The target is a thioredoxin domain-containing protein from Bacillaceae.

Target sequence: MKNILSHKTGINIGDELPDLYFFQLDGTKVDLIKDESYILIFVSNYCLYCIDLLPEVEKIKDVSKKHKLILFSTGDSEDNIEMKKYFNWKFPVIHLTEDEMEKYFKIVKQPFCIITNKNKVKQKGVIYNHKDFIAMFNLL

Starting minibinder sequence: SRELQRALRRLRREAREIMREVRRESEQGAGLSPFEIFRESFRRLLAWQRAQGLDRTATDADVGKVIHEVAREFRQ

Modelled complex:
Amino acid sequence: MKNILSHKTGINIGDELPDLYFFQLDGTKVDLIKDESYILIFVSNYCLYCIDLLPEVEKIKDVSKKHKLILFSTGDSEDNIEMKKYFNWKFPVIHLTEDEMEKYFKIVKQPFCIITNKNKVKQKGVIYNHKDFIAMFNLL
Amino acid sequence: SRELQRALRRLRREAREIMREVRRESEQGAGLSPFEIFRESFRRLLAWQRAQGLDRTATDADVGKVIHEVAREFRQ
């Protein structure tokens, strides 16, 4: 069954990302740069589908050399530090609450992906694995 | 609420039992990673919650918080 909400939520295709900055787990600032292209992945640490996605995020990152991956997670700093260490991730992991994901990115379902080229949303939707991401990425 | 707190106490007790069981199975079998033990325990706790009818009171997110807390206990 298709999840119709995945098509109706998230920043609309063609719209710009919000002008925001975030802090990584180590306190380093991350800005969403207008000339950069991103793969934004949103997960909840309290959602089993999201937990199942985590082992595949490195493969998702590797699909494109052009896009920079940022992982947004509801986990607190301790959870996120442990995840980043366990998976040996080098990309930013940023804490957001579910309310902040909705407020800033219009996201109400996780796991969720937004792909942008130069500040414009090109694709969005729920993804459960690397195969789902590839299908979405091929629509660019 | 008192009903939610009772459900959470039941979930915590069962989470500990499940995690001990999955860890024992890991030691006797293929040797699961800490992440794999956590994921399997989470899956079993969700199934148990539904079998007990506790999903009307505690959300899946509540279960996730419980299994995270218990996982931290086992790491100490």

All structures and binding effects described here are computed predictions, not experimental measurements.

## Step 1: F35M and R39A

Q: What do the binder changes F35M and R39A do to predicted affinity for the target?

A: They reduce it sharply, so the starting design remains the reference. On binder helix 2, F35 nestles against target I51, P55, Y86 and F87, while R39 touches target I51 and forms a salt bridge with D52. The variant cannot be placed reliably on the target. Losing the aromatic ring, the charge pair or both may be responsible.

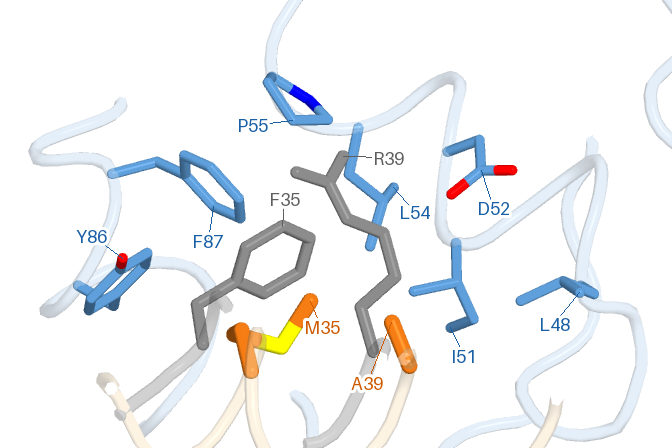
F35M and R39A near target I51, D52, P55, Y86 and F87, with old side chains gray, new ones orange and target residues blue. Each close-up shows one of several predicted models, with close polar atoms joined by dashes; the text follows the consensus of the predictions, so the two can differ.

## Step 2: A61L and K65Q

Q: Is the variant with A61L and K65Q predicted to be the better binder?

A: No, it is predicted to be worse, and the reference stays. On binder helix 3, A61 only grazes target Y46, whereas leucine rests against it. Glutamine at 65 keeps lysine's contact with that ring but lacks its charge. Binder H68 also loses its hydrogen bond to the target N45 backbone, so the added packing may not repay what is given up.

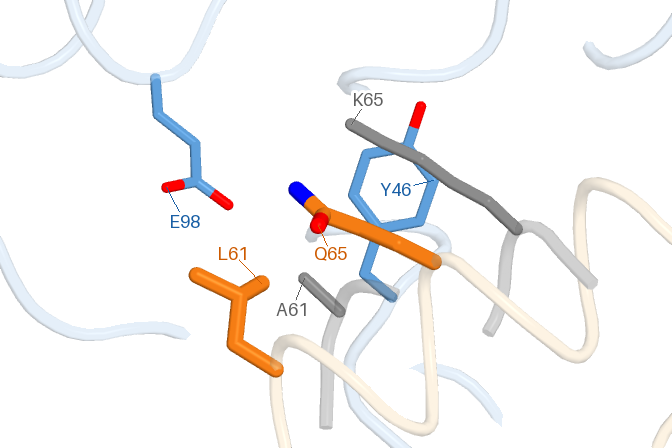
A61L and K65Q beside target Y46 and E98.

## Step 3: P34E and A61Y

Q: Which label fits P34E with A61Y: beneficial, detrimental or neutral?

A: Beneficial for predicted binding, and both changes enter the reference. Binder Y61 lies against target Y46, which alanine scarcely reaches, and binder R72 gains a salt bridge with target E82. Position 34, at the start of helix 2, makes no lasting target contact before or after. The new aromatic contact is a plausible explanation, though its effect is not separated from that of P34E.

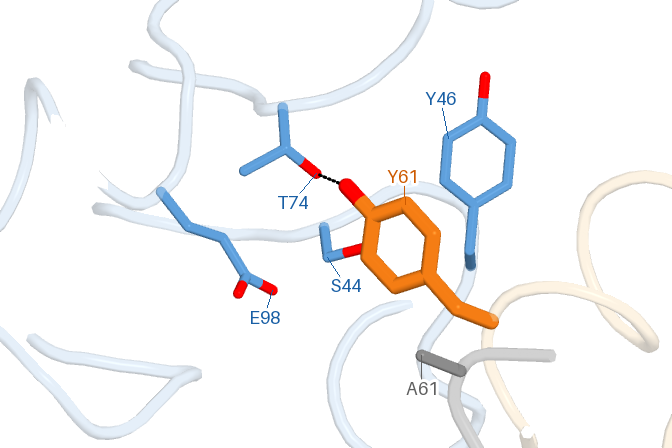
A61Y among target S44, Y46, T74 and E98.

## Step 4: M19Y and F38Y

Q: How does the variant with M19Y and F38Y fare compared with the reference?

A: It fares better in the prediction and becomes the reference. On binder helix 2, F38 touches target I51 and M83. Tyrosine keeps the I51 contact, gives up M83 and hydrogen-bonds to the target N45 backbone. Binder H68 leaves N45 and bonds to target D79, binder R72 trades target E82 for D76, and binder S33 settles against target Y86.

The added hydroxyl at 38 may encourage a better polar network. Position 19 on helix 1 has no stable target contact either way, but an indirect contribution remains possible.

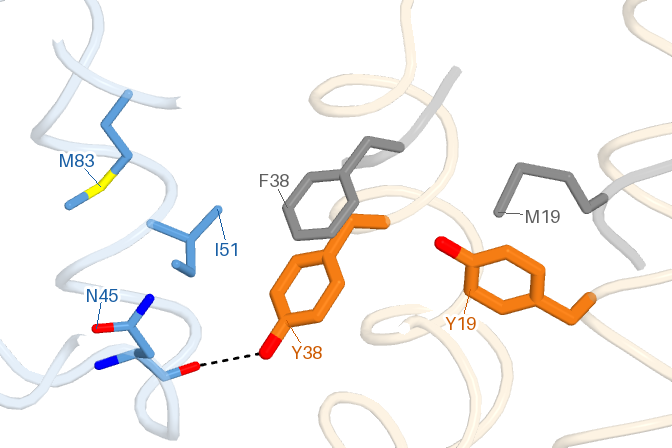
F38Y and M19Y, shown with target N45, I51 and M83.

## Step 5: K65I and R75E

Q: Is there any binding benefit from K65I and R75E?

A: None. The pair is a large predicted liability and is dropped. On binder helix 3, R75 forms salt bridges with target E78 and E82, and glutamate instead puts a negative charge beside both. Isoleucine at 65 still touches target Y46. Turning attraction into repulsion is the likeliest cause, although K65I may add to the loss.

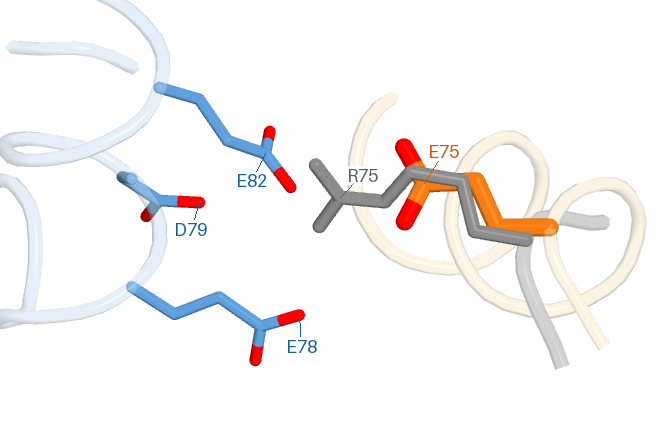
R75E near target E78, D79 and E82.

## Step 6: Y61W and K65P

Q: What happens to modelled affinity with Y61W and K65P?

A: It falls steeply, and the reference holds. Binder Y61 contacts target Y46 and E98 and hydrogen-bonds to the latter, while the bulkier tryptophan finds no consistent contact. Proline at 65 still meets target Y46, but it lacks the backbone amide hydrogen that a helix uses and may distort helix 3.

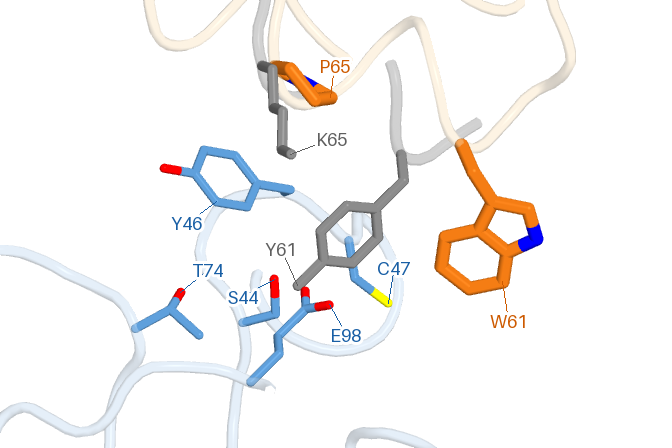
Y61W and K65P with target S44, Y46, C47, T74 and E98.

## Step 7: Y61I and H68N

Q: Are Y61I and H68N expected to make a better binder?

A: No, the prediction is far worse, and neither is kept. Isoleucine at 61 still touches target Y46 but has no hydroxyl to offer E98. Also on helix 3, H68N exchanges contacts with target Y46 and D79, including the D79 hydrogen bond, for a bond to the N45 backbone. Binder R72 loses a salt bridge with target E78. Fewer links to these acidic residues may explain the decline.

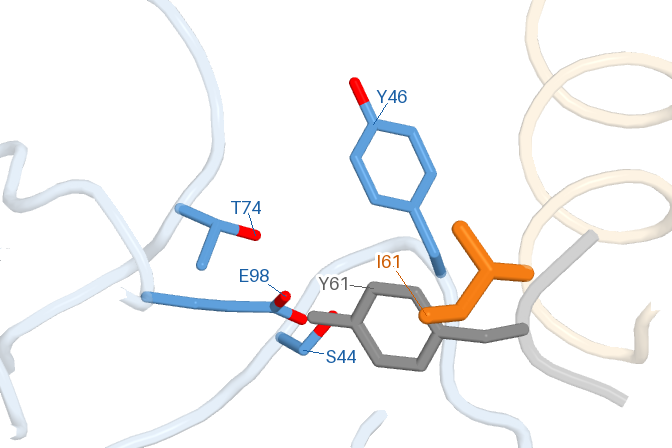
Y61I beside target S44, Y46, T74 and E98.

## Step 8: G29S, I37L and V63A

Q: Are G29S, I37L and V63A together beneficial, detrimental or neutral?

A: They are predicted to be beneficial, and all three join the reference. They sit in a binder loop, helix 2 and helix 3 respectively. None of the old or new residues holds a persistent target contact, so the contacts do not explain the gain. An effect on the binder's own shape is possible.

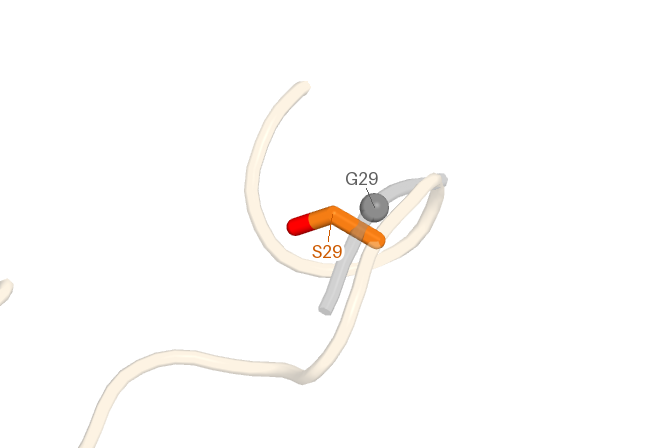
G29S, with no target residue near enough to be drawn.

## Step 9: F35T and R75A

Q: How does the design with F35T and R75A compare with the reference?

A: It is predicted to fare much worse and is set aside. Binder F35 fits against target I51, L54, P55, Y86 and F87, and binder R75 pairs with target E82. No dependable bound arrangement emerges for the variant. Small, polar threonine probably covers the hydrophobic patch poorly, and alanine cannot form the salt bridge.

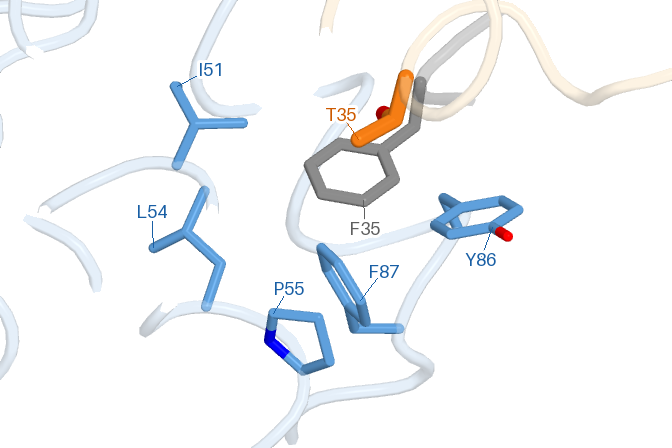
F35T overlaid on the reference pose, near target I51, L54, P55, Y86 and F87.

## Step 10: F35L and G64N

Q: Does binding gain anything from F35L and G64N?

A: No, they carry a heavy predicted cost, and the reference stands. The variant's position on the target is uncertain. Leucine is hydrophobic but lacks the broad ring that binder F35 presents to the patch around target Y86 and F87. On helix 3, G64 just brushes target Y46 and may leave little room for a side chain. Either change could be responsible.

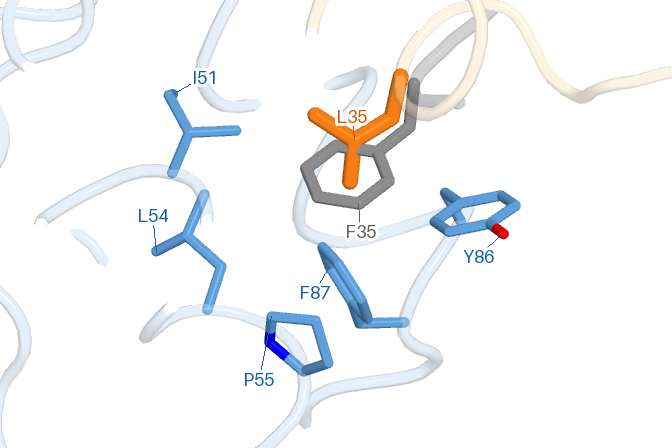
F35L overlaid on the reference pose, beside target I51, L54, P55, Y86 and F87.

## Step 11: Y38I and K65R

Q: What do Y38I and K65R do to computed affinity?

A: They reduce it greatly and are discarded. Isoleucine at 38 loses both tyrosine's bond to the target N45 backbone and its contact with I51. Arginine at 65 stays against target Y46 and adds a salt bridge with D76. Meanwhile, binder Y61 loses its hold on target S44, and binder H68 its bond to target D79. The new charge pair apparently cannot offset these losses.

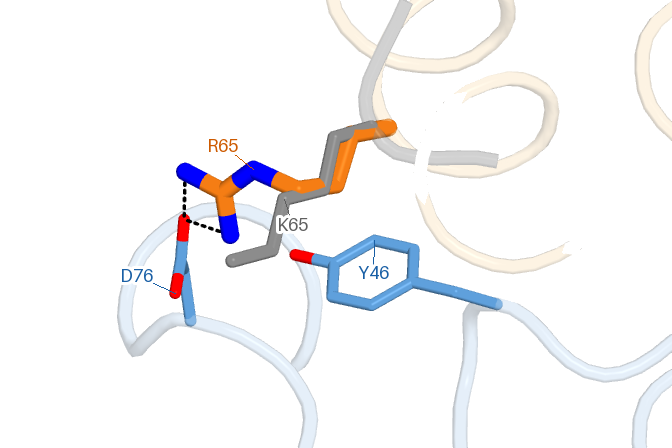
K65R near target Y46 and D76, with the old binder overlaid on the new pose.

## Step 12: Y61H and G64L

Q: Is the variant with Y61H and G64L predicted to bind better?

A: No, it is predicted to be far worse, leaving the reference unchanged. Binder Y61 lies against target Y46 and hydrogen-bonds to S44 and E98, whereas the variant has no trustworthy placement. Histidine may be too short to reach those partners, and leucine at 64 may crowd target Y46 where glycine only skims it.

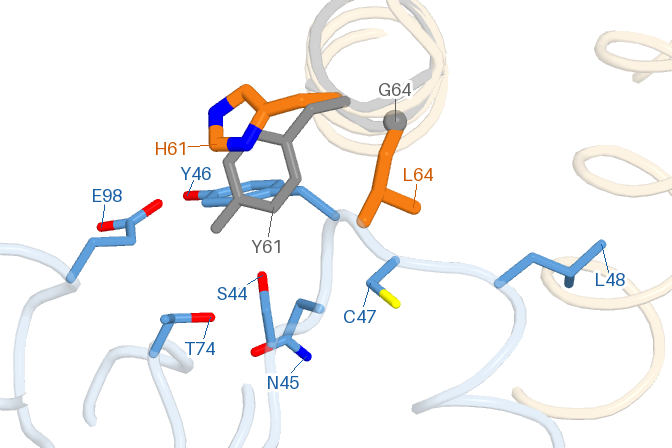
Y61H and G64L overlaid on the reference pose, with target residues including S44, Y46 and E98.

## Step 13: R39P, R43N and Y61R

Q: Is the combination of R39P, R43N and Y61R beneficial, detrimental or neutral?

A: Strongly detrimental in the prediction, so it is not carried forward. On binder helix 2, R39 and R43 lean on target I51 and L48 respectively, while binder Y61 engages target S44, Y46 and E98. The variant's contacts cannot be assigned with confidence. Proline may disrupt the helix, asparagine has less reach, and flexible arginine may be a poor substitute for tyrosine's ring.

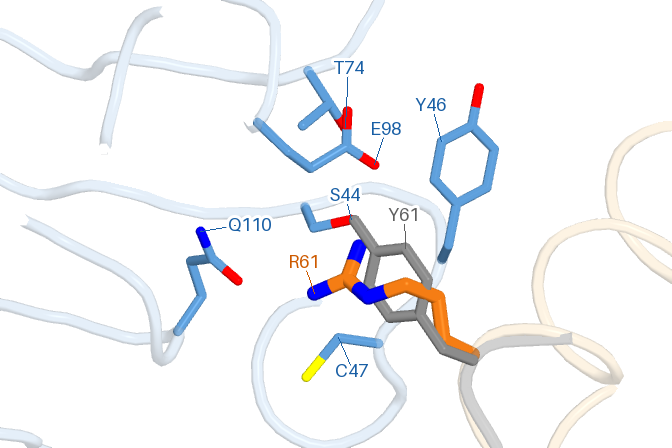
Y61R overlaid on the reference pose, with target residues including S44, Y46, E98 and Q110.

## Step 14: F42Y and Q76R

Q: How does the variant with F42Y and Q76R fare against the target?

A: Its predicted binding is much worse, and the reference is retained. On binder helix 2, F42 contacts target Y46, C47, L48 and I51. Tyrosine bonds to the Y46 backbone but keeps only the packing against L48, and binder Y61 loses target S44. The binder's terminal residue 76 has no sustained target contact in either form. Accommodating the hydroxyl may cost more than its bond returns.

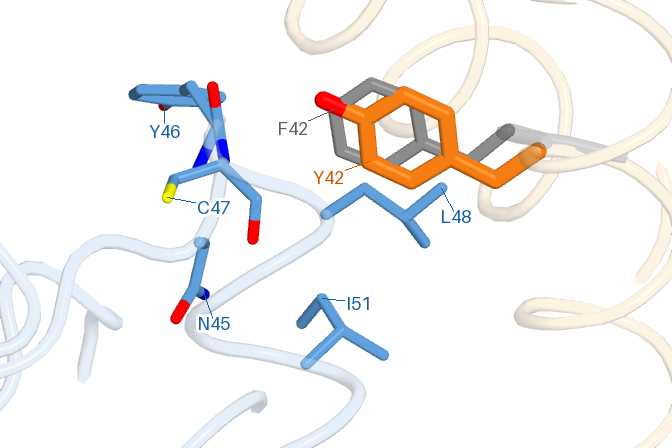
F42Y among target N45, Y46, C47, L48 and I51.

## Step 15: F35Y and F42Y

Q: Any binding benefit from F35Y with F42Y?

A: None. They are a major predicted liability and are not adopted. Binder Y35 keeps phenylalanine's contacts and bonds to the target I51 backbone. Binder Y42 bonds to the target Y46 backbone but loses I51. Binder R39 gains a salt bridge with target D52, while binder Y61 again loses target S44.

Both variants containing F42Y do badly, which casts suspicion on that change and leaves the effect of F35Y unresolved. Extra hydrogen bonds need not help, since burying polar groups also strips them of water.

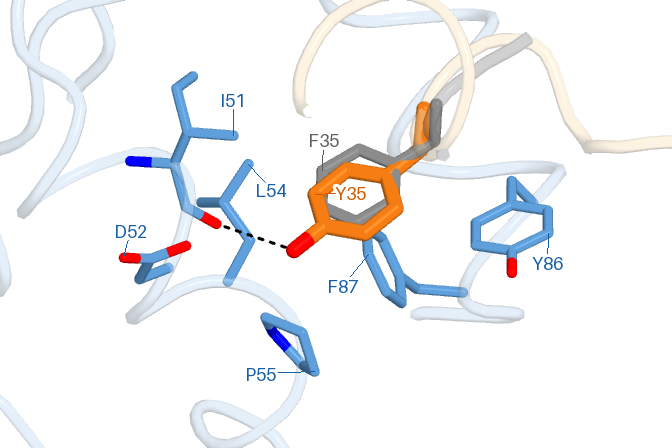
F35Y with target I51, D52, L54, P55, Y86 and F87.

## Step 16: R39Q and K65H

Q: What effect do R39Q and K65H have on predicted affinity?

A: They reduce it, and the reference stays. Glutamine at 39 keeps the contact with target I51 and adds a hydrogen bond to D52, and histidine at 65 still touches target Y46. Binder Y61, however, loses its bond to target S44. That loss, or less positive charge facing an acidic surface, may account for the result.

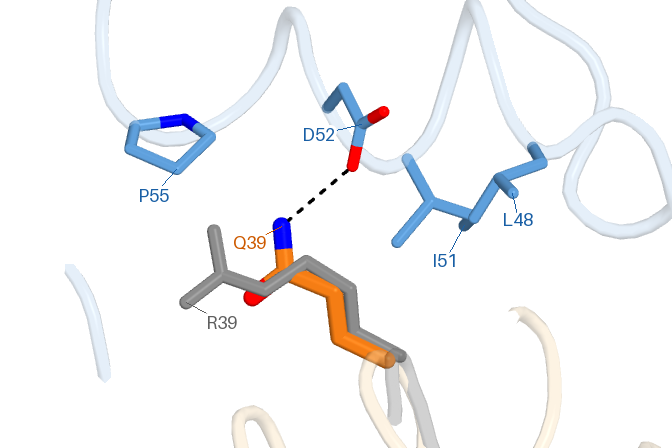
R39Q near target L48, I51, D52 and P55.

## What the predictions favor

The best design is the reference from step 8, which carries M19Y, G29S, P34E, I37L, F38Y, A61Y and V63A. It is predicted to bind far better than the starting design, and its interface is modelled with confidence.

Final sequence: SRELQRALRRLRREAREIYREVRRESEQSAGLSEFELYRESFRRLLAWQRAQGLDRTATDYDAGKVIHEVAREFRQ

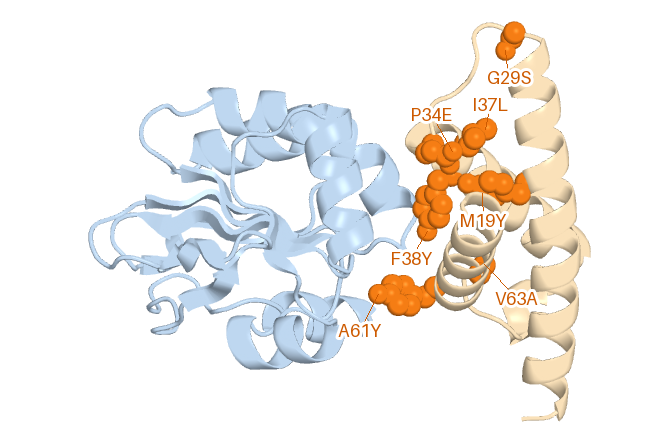
The whole final complex, with the target pale blue, the binder pale orange and side chains that differ from the start as orange spheres.

Because every step combines changes, preferences at single positions are inferences. On binder helix 2, the predictions favor phenylalanine at 35 for target I51, L54, P55, Y86 and F87, and at 42 for target Y46, C47, L48 and I51. Binder S33, R39, R43 and L46 add contacts around this hydrophobic center.

Tyrosine is favored where its ring can pack while its hydroxyl reaches a polar partner: at binder 38 for target I51 and the N45 backbone, and at binder 61 for target Y46, S44 and E98. Further along helix 3, the favored design keeps K65 against target Y46, H68 bonded to target D79, and positive R72 and R75 facing target D76, D79 and E82.

The predictions argue against nonaromatic residues at binder 35, a hydroxyl at 42, replacing Y38 or Y61, larger residues at 64, negative charge at 75 and proline within the contacting helices. They also discourage adding a hydrogen bond or salt bridge at the expense of established contacts.